# Mutating a minibinder against a GIY-YIG domain-containing protein

Our starting design is a helical, 65-residue minibinder that rests its first two helices against a GIY-YIG domain-containing protein from Bacillota. Every complex here is a computed model, and every outcome is a prediction, not a measurement.

Target sequence: MRSRIVKIDWSYPRIYGNVFYLPQINEVGLYCLSVKSNKGKEDLIYIGKTNHSFYSRLSSHQEWFSLYRGKRLVRLGTITQPKKYDDELITDIESALIYEIKPFENTDKIYGYSCYNVCEIENSGYRGLLPRIIDMRNHGIK

Starting binder: NAEIEFLEDLIEVHENGPKLSDQEKEQAKKIFKANGIDYDALGIENSDENVVKVAKIVVKQMKAQ

Here is the predicted structure of the unmutated complex.
Amino acid sequence: MRSRIVKIDWSYPRIYGNVFYLPQINEVGLYCLSVKSNKGKEDLIYIGKTNHSFYSRLSSHQEWFSLYRGKRLVRLGTITQPKKYDDELITDIESALIYEIKPFENTDKIYGYSCYNVCEIENSGYRGLLPRIIDMRNHGIK
Amino acid sequence: NAEIEFLEDLIEVHENGPKLSDQEKEQAKKIFKANGIDYDALGIENSDENVVKVAKIVVKQMKAQ
Repeated sequence: MRSRIVKIDWSYPRIYGNVFYLPQINEVGLYCLSVKSNKGKEDLIYIGKTNHSFYSRLSSHQEWFSLYRGKRLVRLGTITQPKKYDDELITDIESALIYEIKPFENTDKIYGYSCYNVCEIENSGYRGLLPRIIDMRNHGIK
Repeated sequence: NAEIEFLEDLIEVHENGPKLSDQEKEQAKKIFKANGIDYDALGIENSDENVVKVAKIVVKQMKAQ
């Protein structure tokens, strides 16, 4: 039996201040915050989601994210399959991404999470440090 | 230094293939003008390529100061 497949297309990483000039900034989806050192090492700092707008959600991180040194980068993730989805699905996908990656600033879900949707997640585009495939069946679902 | 970062990001984005937004190109032109280059007076197409060419010139000027 094939797993339900959720596909996410990731935007080219943009400097945090510059992401606010993108037309996509008023849309919804997932996002990754990362920092790239002057030697090119990239660390994934935070994974989040929004049901309202990237603009408002990313703005809310300004105070703490601006304290990081180095090149502060944002990738915007759009769920391209399914084309329509509810808050439950995107919340479960966010949980799965956080569990898989354990970003430095995420404190919840890093050891396990509850969800309604168990999927295979396919990351495409400029996914950076995200694996191409994440199978939620392998996660610590509570 | 924020202006240099903005323009360097645009250059990198263009070199890696993504299209620039109209908002980004307009912000770049404001930075050009603040640094002595009026893009609209140049009489060239508002293309990603041309904006990036001017951005490279402006970044070089800003770094030489």

The binder's first helix runs past target Tyr12, Arg14, Ile15 and Asn18, while the following loop and second helix meet target Tyr21. Binder Asp9 and Glu24 form salt bridges with target Arg14, and binder Glu12 forms another with target Lys71.

Each round mutates the template, meaning the best binder so far, and only improvements are carried forward.

## Round 1: Asp9→Val/Gln23→Tyr

Besides pairing with target Arg14, binder Asp9 touches target Ile15 and hydrogen-bonds to target Asn18. Binder Gln23, in the second helix, leans on target Tyr21. Does binding go up, down or stay flat?

Prediction: Down. No reliable pose emerges. Valine's lack of polar groups may matter, but so may tyrosine's bulk.

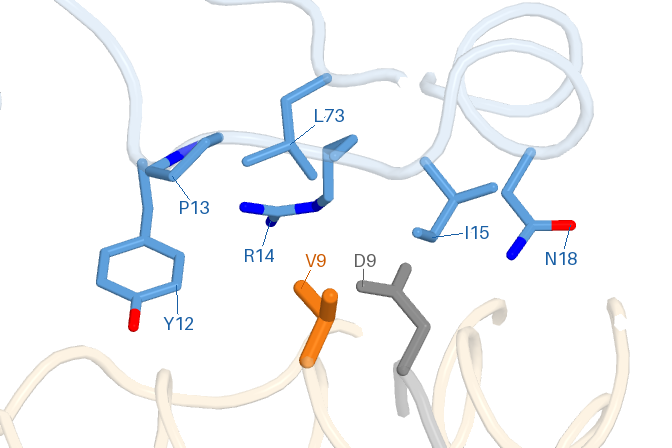
Asp9→Val near target Arg14, Ile15 and Asn18, with the old side chain gray, the new one orange and target residues blue. Throughout, dashed lines are the polar contacts of just the one model drawn; the text follows the consensus of the predictions, so the two can differ.

## Round 2: Glu12→Ile/Val13→Trp

Binder Glu12 hydrogen-bonds to target Tyr12 and pairs with target Lys71, while binder Val13 nestles against target Tyr12 and Arg14. Do these mutations weaken the interaction?

Prediction: Yes, it weakens. The binder's placement becomes uncertain, perhaps because isoleucine gives up polar contacts or tryptophan crowds the site.

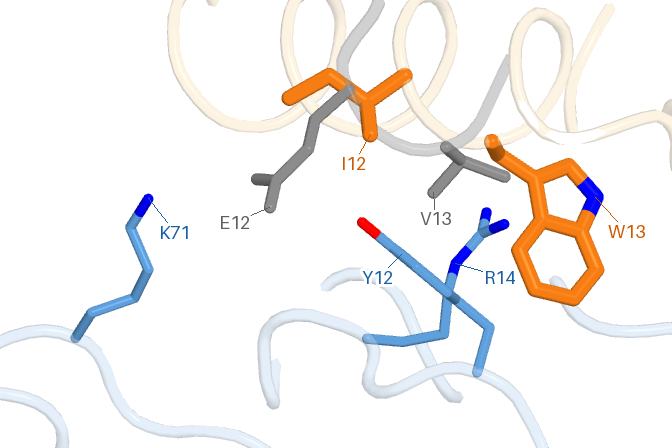
Glu12→Ile/Val13→Trp beside target Tyr12, Arg14 and Lys71.

## Round 3: Glu5→Pro/Glu24→Arg

Binder Glu5, in the first helix, only grazes target Ile15 and Asn18. Binder Glu24, in the second, pairs with target Arg14 and touches target Tyr21. What's the verdict?

Prediction: Unfavorable, with weaker binding. The complex is poorly defined. Proline could disturb the helix, and arginine could repel target Arg14.

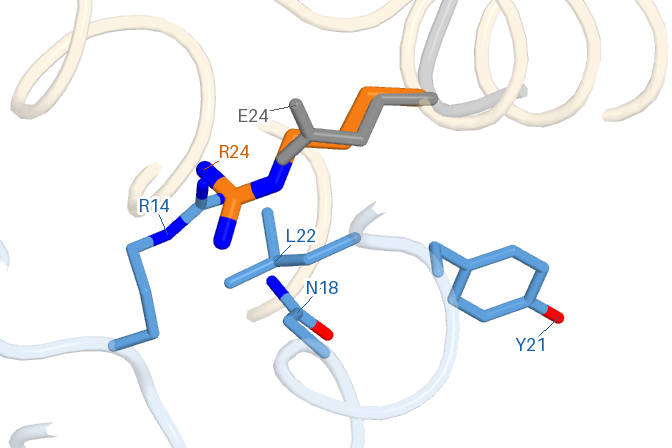
Glu24→Arg laid onto the template's pose, near target Arg14 and Tyr21.

## Round 4: Gln27→Leu

Binder Gln27, in the second helix, lies against target Tyr21. Would leucine make the binder better?

Prediction: Probably not; it looks unchanged. Leucine touches the same tyrosine, suggesting that this contact needs no amide. The template keeps glutamine.

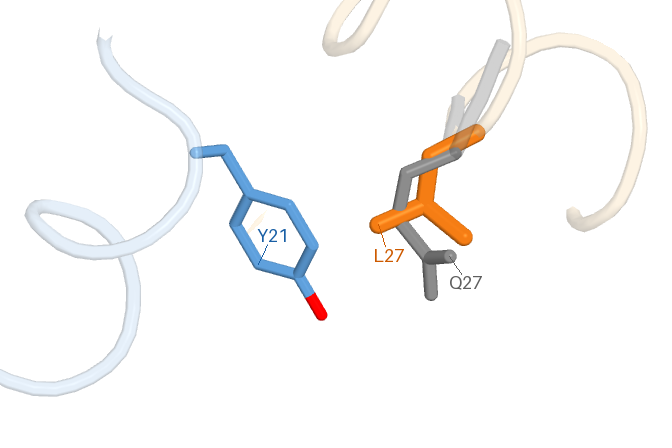
Gln27→Leu beside target Tyr21.

## Round 5: Glu5→Gln/Glu24→Asp

At the interface's edge, binder Glu5 loses its charge, while binder Glu24, partner to target Arg14, gets shorter. Up, down or flat?

Prediction: Down. The model finds no convincing arrangement. Aspartate may fall short of the arginine, though the two mutations are not separated.

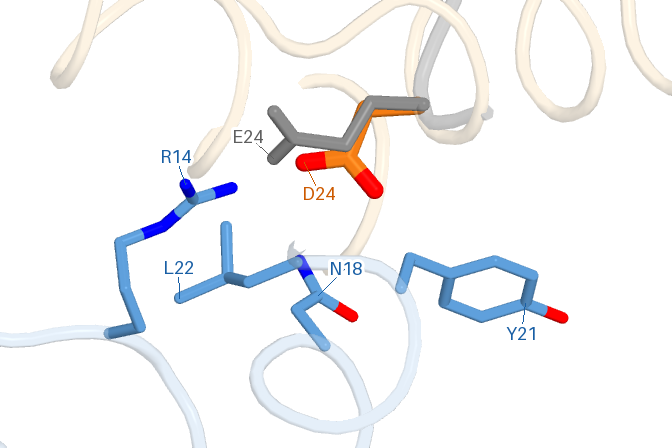
Glu24→Asp overlaid on the template's pose, near target Arg14 and Tyr21.

## Round 6: Asn16→Ser/Ser21→His

Late in the first helix, binder Asn16 hydrogen-bonds to target Tyr12. In the loop, binder Ser21 hydrogen-bonds to the backbone of target Tyr21 and touches target Pro23. Does the interaction suffer?

Prediction: Yes, it weakens. No dependable pose remains. Serine may be too short to replace asparagine, or histidine may fit the loop poorly.

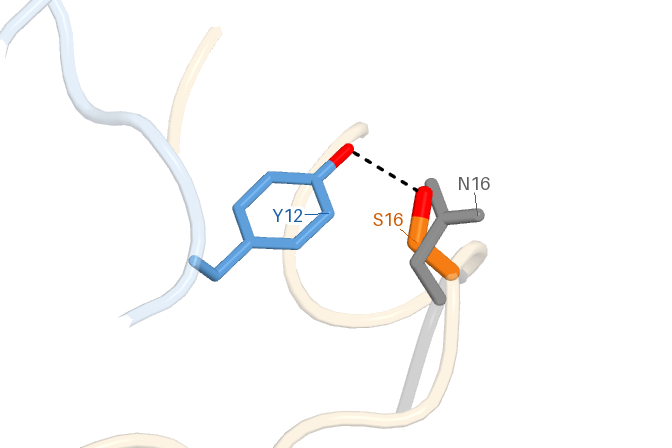
Asn16→Ser beside target Tyr12.

## Round 7: Ser21→Trp

Now binder Ser21 changes alone, bringing a large ring toward its partners, target Tyr21 and Pro23. What's your verdict?

Prediction: Indifferent, with no real change. Tryptophan rests on target Pro23, but the backbone hydrogen bond disappears, as does binder Gln23's contact with target Tyr21. Ring packing may offset those losses. Serine stays.

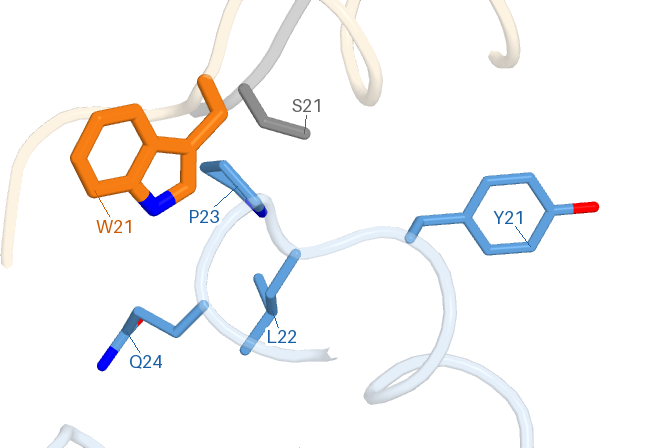
Ser21→Trp near target Tyr21, Leu22 and Pro23.

## Round 8: Asp9→Tyr/Pro18→Lys

Binder Asp9 sits among target Arg14, Ile15 and Asn18, and binder Pro18 touches target Tyr12 from the loop. Would this pair improve the binder?

Prediction: Probably not; it looks worse. The binder has no clear seat. Tyrosine may be too large, or lysine unwelcome near a positively charged patch.

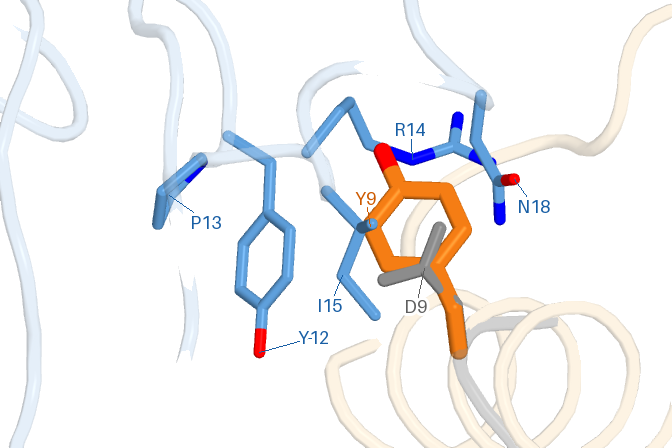
Asp9→Tyr laid onto the template's pose, near target Arg14, Ile15 and Asn18.

## Round 9: Glu24→Arg

This time only binder Glu24 changes, reversing the charge beside target Arg14 and Tyr21. Does binding rise, fall or hold?

Prediction: It falls. This mutation alone unsettles the pose, probably because two positive charges now meet where a salt bridge was.

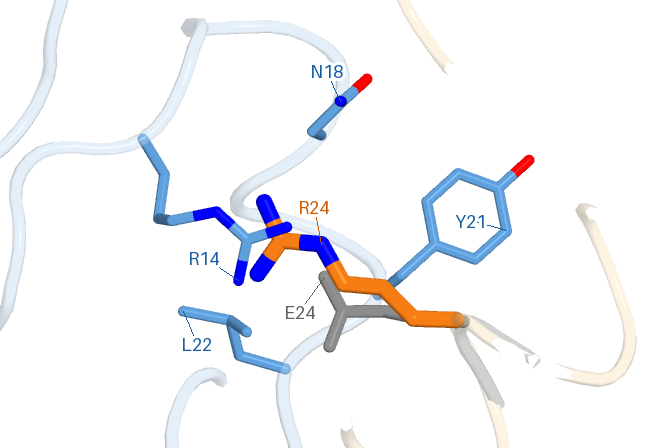
Glu24→Arg superimposed on the template's pose, with target Arg14, Tyr21 and Leu22.

## Round 10: Glu5→Lys/Phe6→Tyr

Binder Glu5 skims target Ile15 and Asn18, and its neighbor Phe6 presses against target Asn18 and Tyr21. Do a charge reversal and an added hydroxyl weaken binding?

Prediction: Yes, they do. The bound arrangement is uncertain. Lysine may suit this basic surface poorly, or the hydroxyl may lack room.

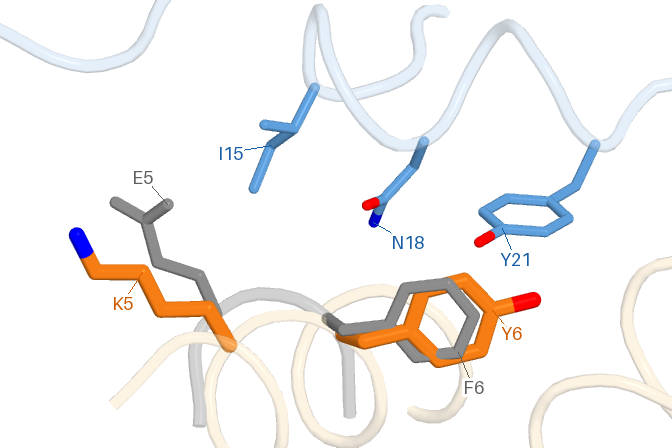
Glu5→Lys/Phe6→Tyr near target Ile15, Asn18 and Tyr21.

## Round 11: Glu5→Asp

Binder Glu5, on the fringe of target Ile15 and Asn18, shortens but stays acidic. What's the verdict?

Prediction: Indifferent; binding is about the same. Aspartate likewise only brushes those residues, so length seems unimportant here. The template stands.

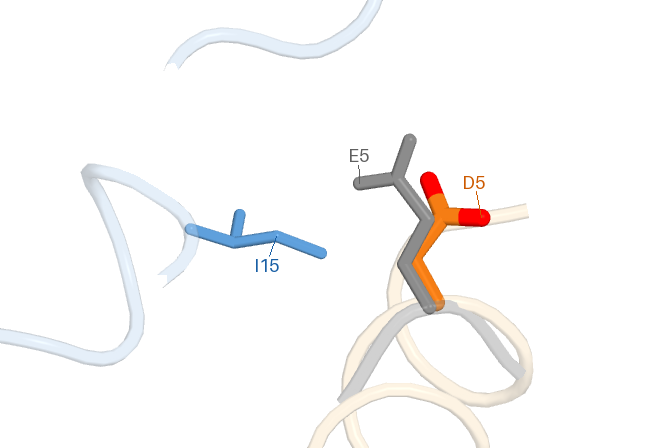
Glu5→Asp beside target Ile15.

## Round 12: Asp9→Asn/Asn50→Ser

Binder Asp9 keeps its shape but loses the charge that pairs with target Arg14. Binder Asn50, in the third helix, has no lasting target contact. Would the binder improve?

Prediction: Probably not; it looks unchanged. Binder Asn9 loses the salt bridge but still touches target Ile15, keeps the hydrogen bond to target Asn18 and adds one to the backbone of target Ile15. Size and hydrogen bonding may matter more here than charge. Neither mutation is kept.

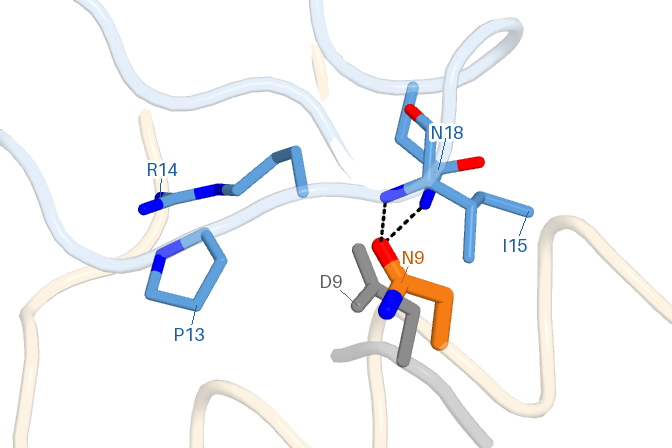
Asp9→Asn among target Arg14, Ile15 and Asn18.

## Round 13: Glu12→Pro/Glu24→Asp

Binder Glu12 engages target Tyr12 and Lys71, and binder Glu24 engages target Arg14 and Tyr21. Up, down or flat?

Prediction: Down. No trustworthy pose appears. Proline probably disrupts the first helix, and the shorter acid is again a suspect.

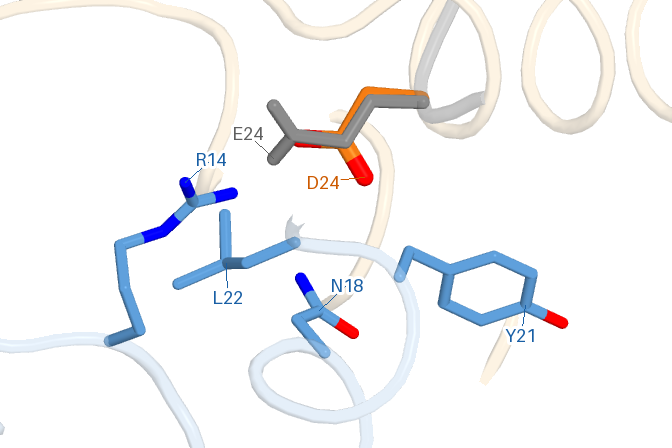
Glu24→Asp laid onto the template's pose, with target Arg14, Asn18 and Tyr21.

## Round 14: Glu12→Asp

Binder Glu12, which lies against target Tyr12, hydrogen-bonds to it and pairs with target Lys71, loses one methylene. Does that weaken the interaction?

Prediction: No, it tightens. Aspartate retains only the hydrogen bond to target Tyr12, so the contacts do not explain the gain. Asp12 enters the template.

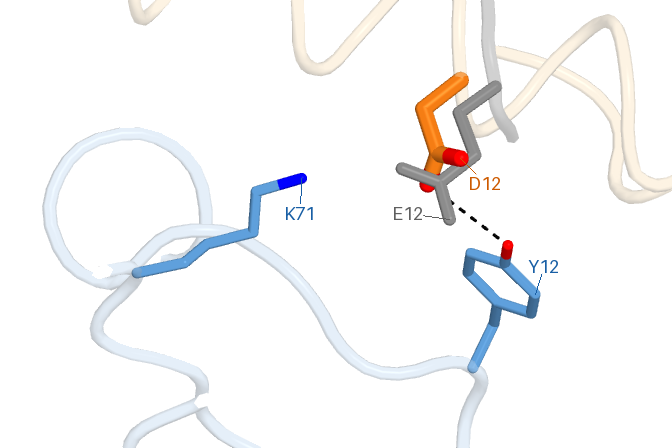
Glu12→Asp with target Tyr12 and Lys71.

## Round 15: Gln23→His/Glu24→Lys

Both binder residues touch target Tyr21, and the glutamate also pairs with target Arg14. What's the verdict?

Prediction: Strongly unfavorable, with much weaker binding. The model cannot place the binder reliably. Repulsion from target Arg14 is the likely cause, as in round 9, although histidine may contribute.

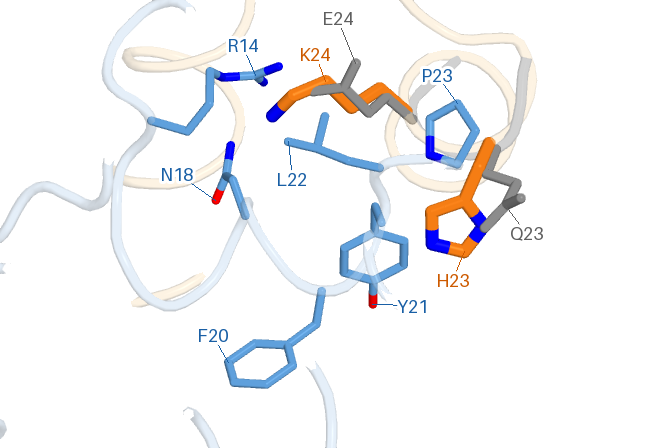
Gln23→His/Glu24→Lys overlaid on the template's pose, near target Arg14 and Tyr21.

## Round 16: Pro18→Val/Leu42→Phe

Binder Pro18 rests on target Tyr12, while binder Leu42, in a later loop, has no regular target partner. Would these mutations make the binder better?

Prediction: Probably, yes. Valine still touches target Tyr12, and phenylalanine finds no lasting target contact. Valine may fit the ring better, or phenylalanine may steady the fold. Both join the template.

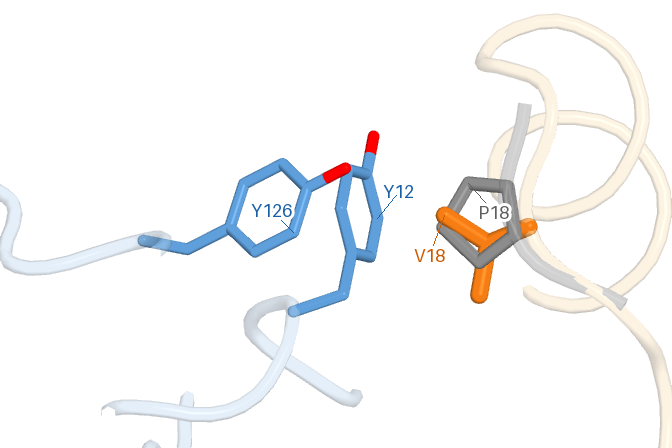
Pro18→Val near target Tyr12 and Tyr126.

## Round 17: Phe6→Gln/Gln27→Leu

In the template, Phe6 touches target Asn18 and Tyr21 and makes a backbone hydrogen bond to that asparagine. Binder Gln27 also meets target Tyr21. Up, down or flat?

Prediction: Up. Binder Gln6 leaves the tyrosine but keeps its contacts with target Asn18, adding a side-chain hydrogen bond. Binder Leu27 lies on target Tyr21, and binder Ser21 picks up contact with target Pro23. Since leucine alone is neutral on the earlier template, the new hydrogen bond plausibly helps, though the pair may cooperate. Both are kept.

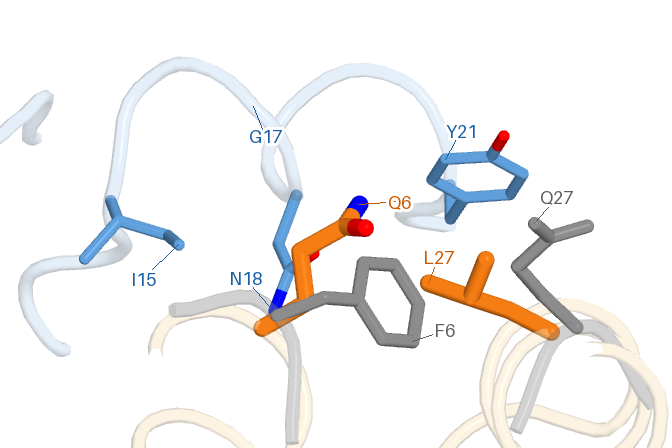
Phe6→Gln/Gln27→Leu near target Gly17, Asn18 and Tyr21.

## Round 18: Ile44→Glu/Asn46→Leu

These binder loop residues make no steady contact with the target. Does swapping them weaken binding?

Prediction: No, it strengthens. Neither newcomer engages the target. Binder Gln6 gains a hydrogen bond to the backbone of target Gly17, while binder Asp9 loses its salt bridge to target Arg14 and its contacts with target Asn18. These shifts offer no clear explanation, and the effect may be indirect. Both mutations carry forward.

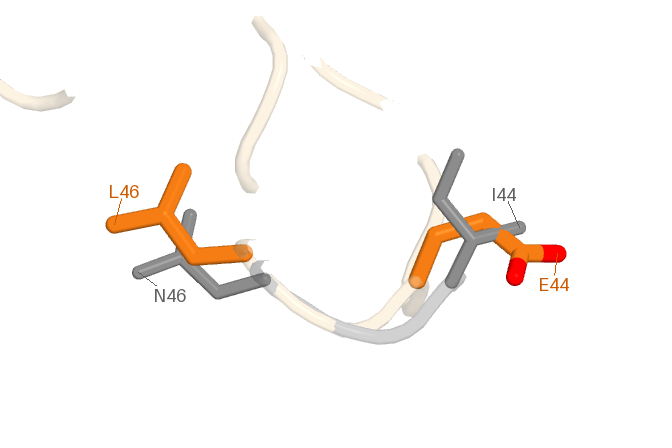
Ile44→Glu/Asn46→Leu, with no target residue close enough to draw.

## Round 19: Val18→Arg

Binder Val18 lies against target Tyr12. What's the verdict on a long, positive side chain here?

Prediction: Strongly unfavorable, with far weaker binding. The pose becomes unreliable. Arginine may crowd the tyrosine or repel target Arg14, consistent with the lysine in round 8. Valine stays.

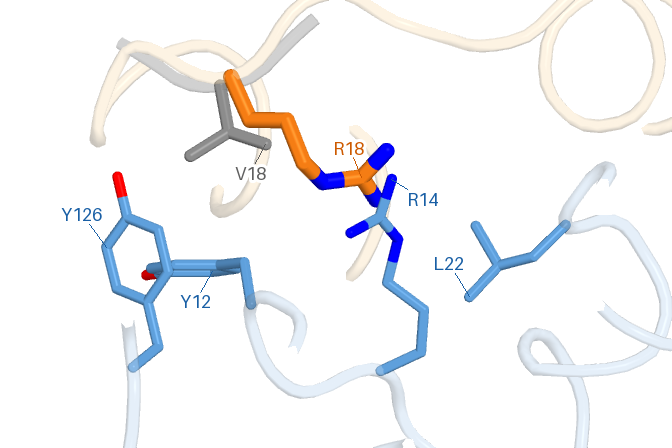
Val18→Arg laid onto the template's pose, near target Tyr12, Arg14 and Tyr126.

## What this target wants

The best design comes from round 18 and carries Phe6→Gln/Glu12→Asp/Pro18→Val/Gln27→Leu/Leu42→Phe/Ile44→Glu/Asn46→Leu. It is predicted to bind far better than the start, through a confidently modelled interface.

Final binder: NAEIEQLEDLIDVHENGVKLSDQEKELAKKIFKANGIDYDAFGEELSDENVVKVAKIVVKQMKAQ

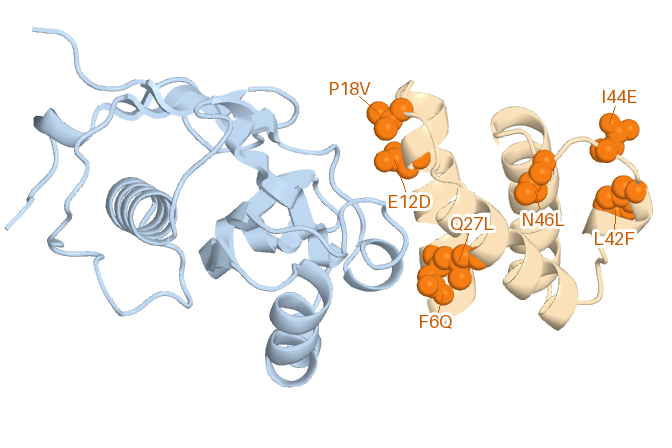
The final complex, with the target pale blue, the binder pale orange and mutated side chains as orange spheres.

Around target Tyr12, the predictions favor hydrogen bonds from binder Asp12 and Asn16, with compact nonpolar packing from binder Val13 and Val18. Opposite target Arg14, they favor the long acid of binder Glu24. Target Tyr21 takes a backbone hydrogen bond from binder Ser21 and packing from binder positions 23, 24 and 27, the last accepting glutamine or leucine.

Near target Ile15, Gly17 and Asn18, they favor polar side chains: glutamine at binder position 6, and aspartate or asparagine at 9. In the final model, binder Asp9 bonds to the backbone of target Ile15 and pairs with target Lys71. The mutations at binder positions 42, 44 and 46 also accompany predicted gains, despite making no steady target contact.

Above all, the predictions argue against positive charge at binder positions 18 and 24. Less firmly, because the evidence comes from paired mutations, they discourage shortening binder Glu24, putting proline in the first helix, and placing large aromatics at binder positions 9 and 13.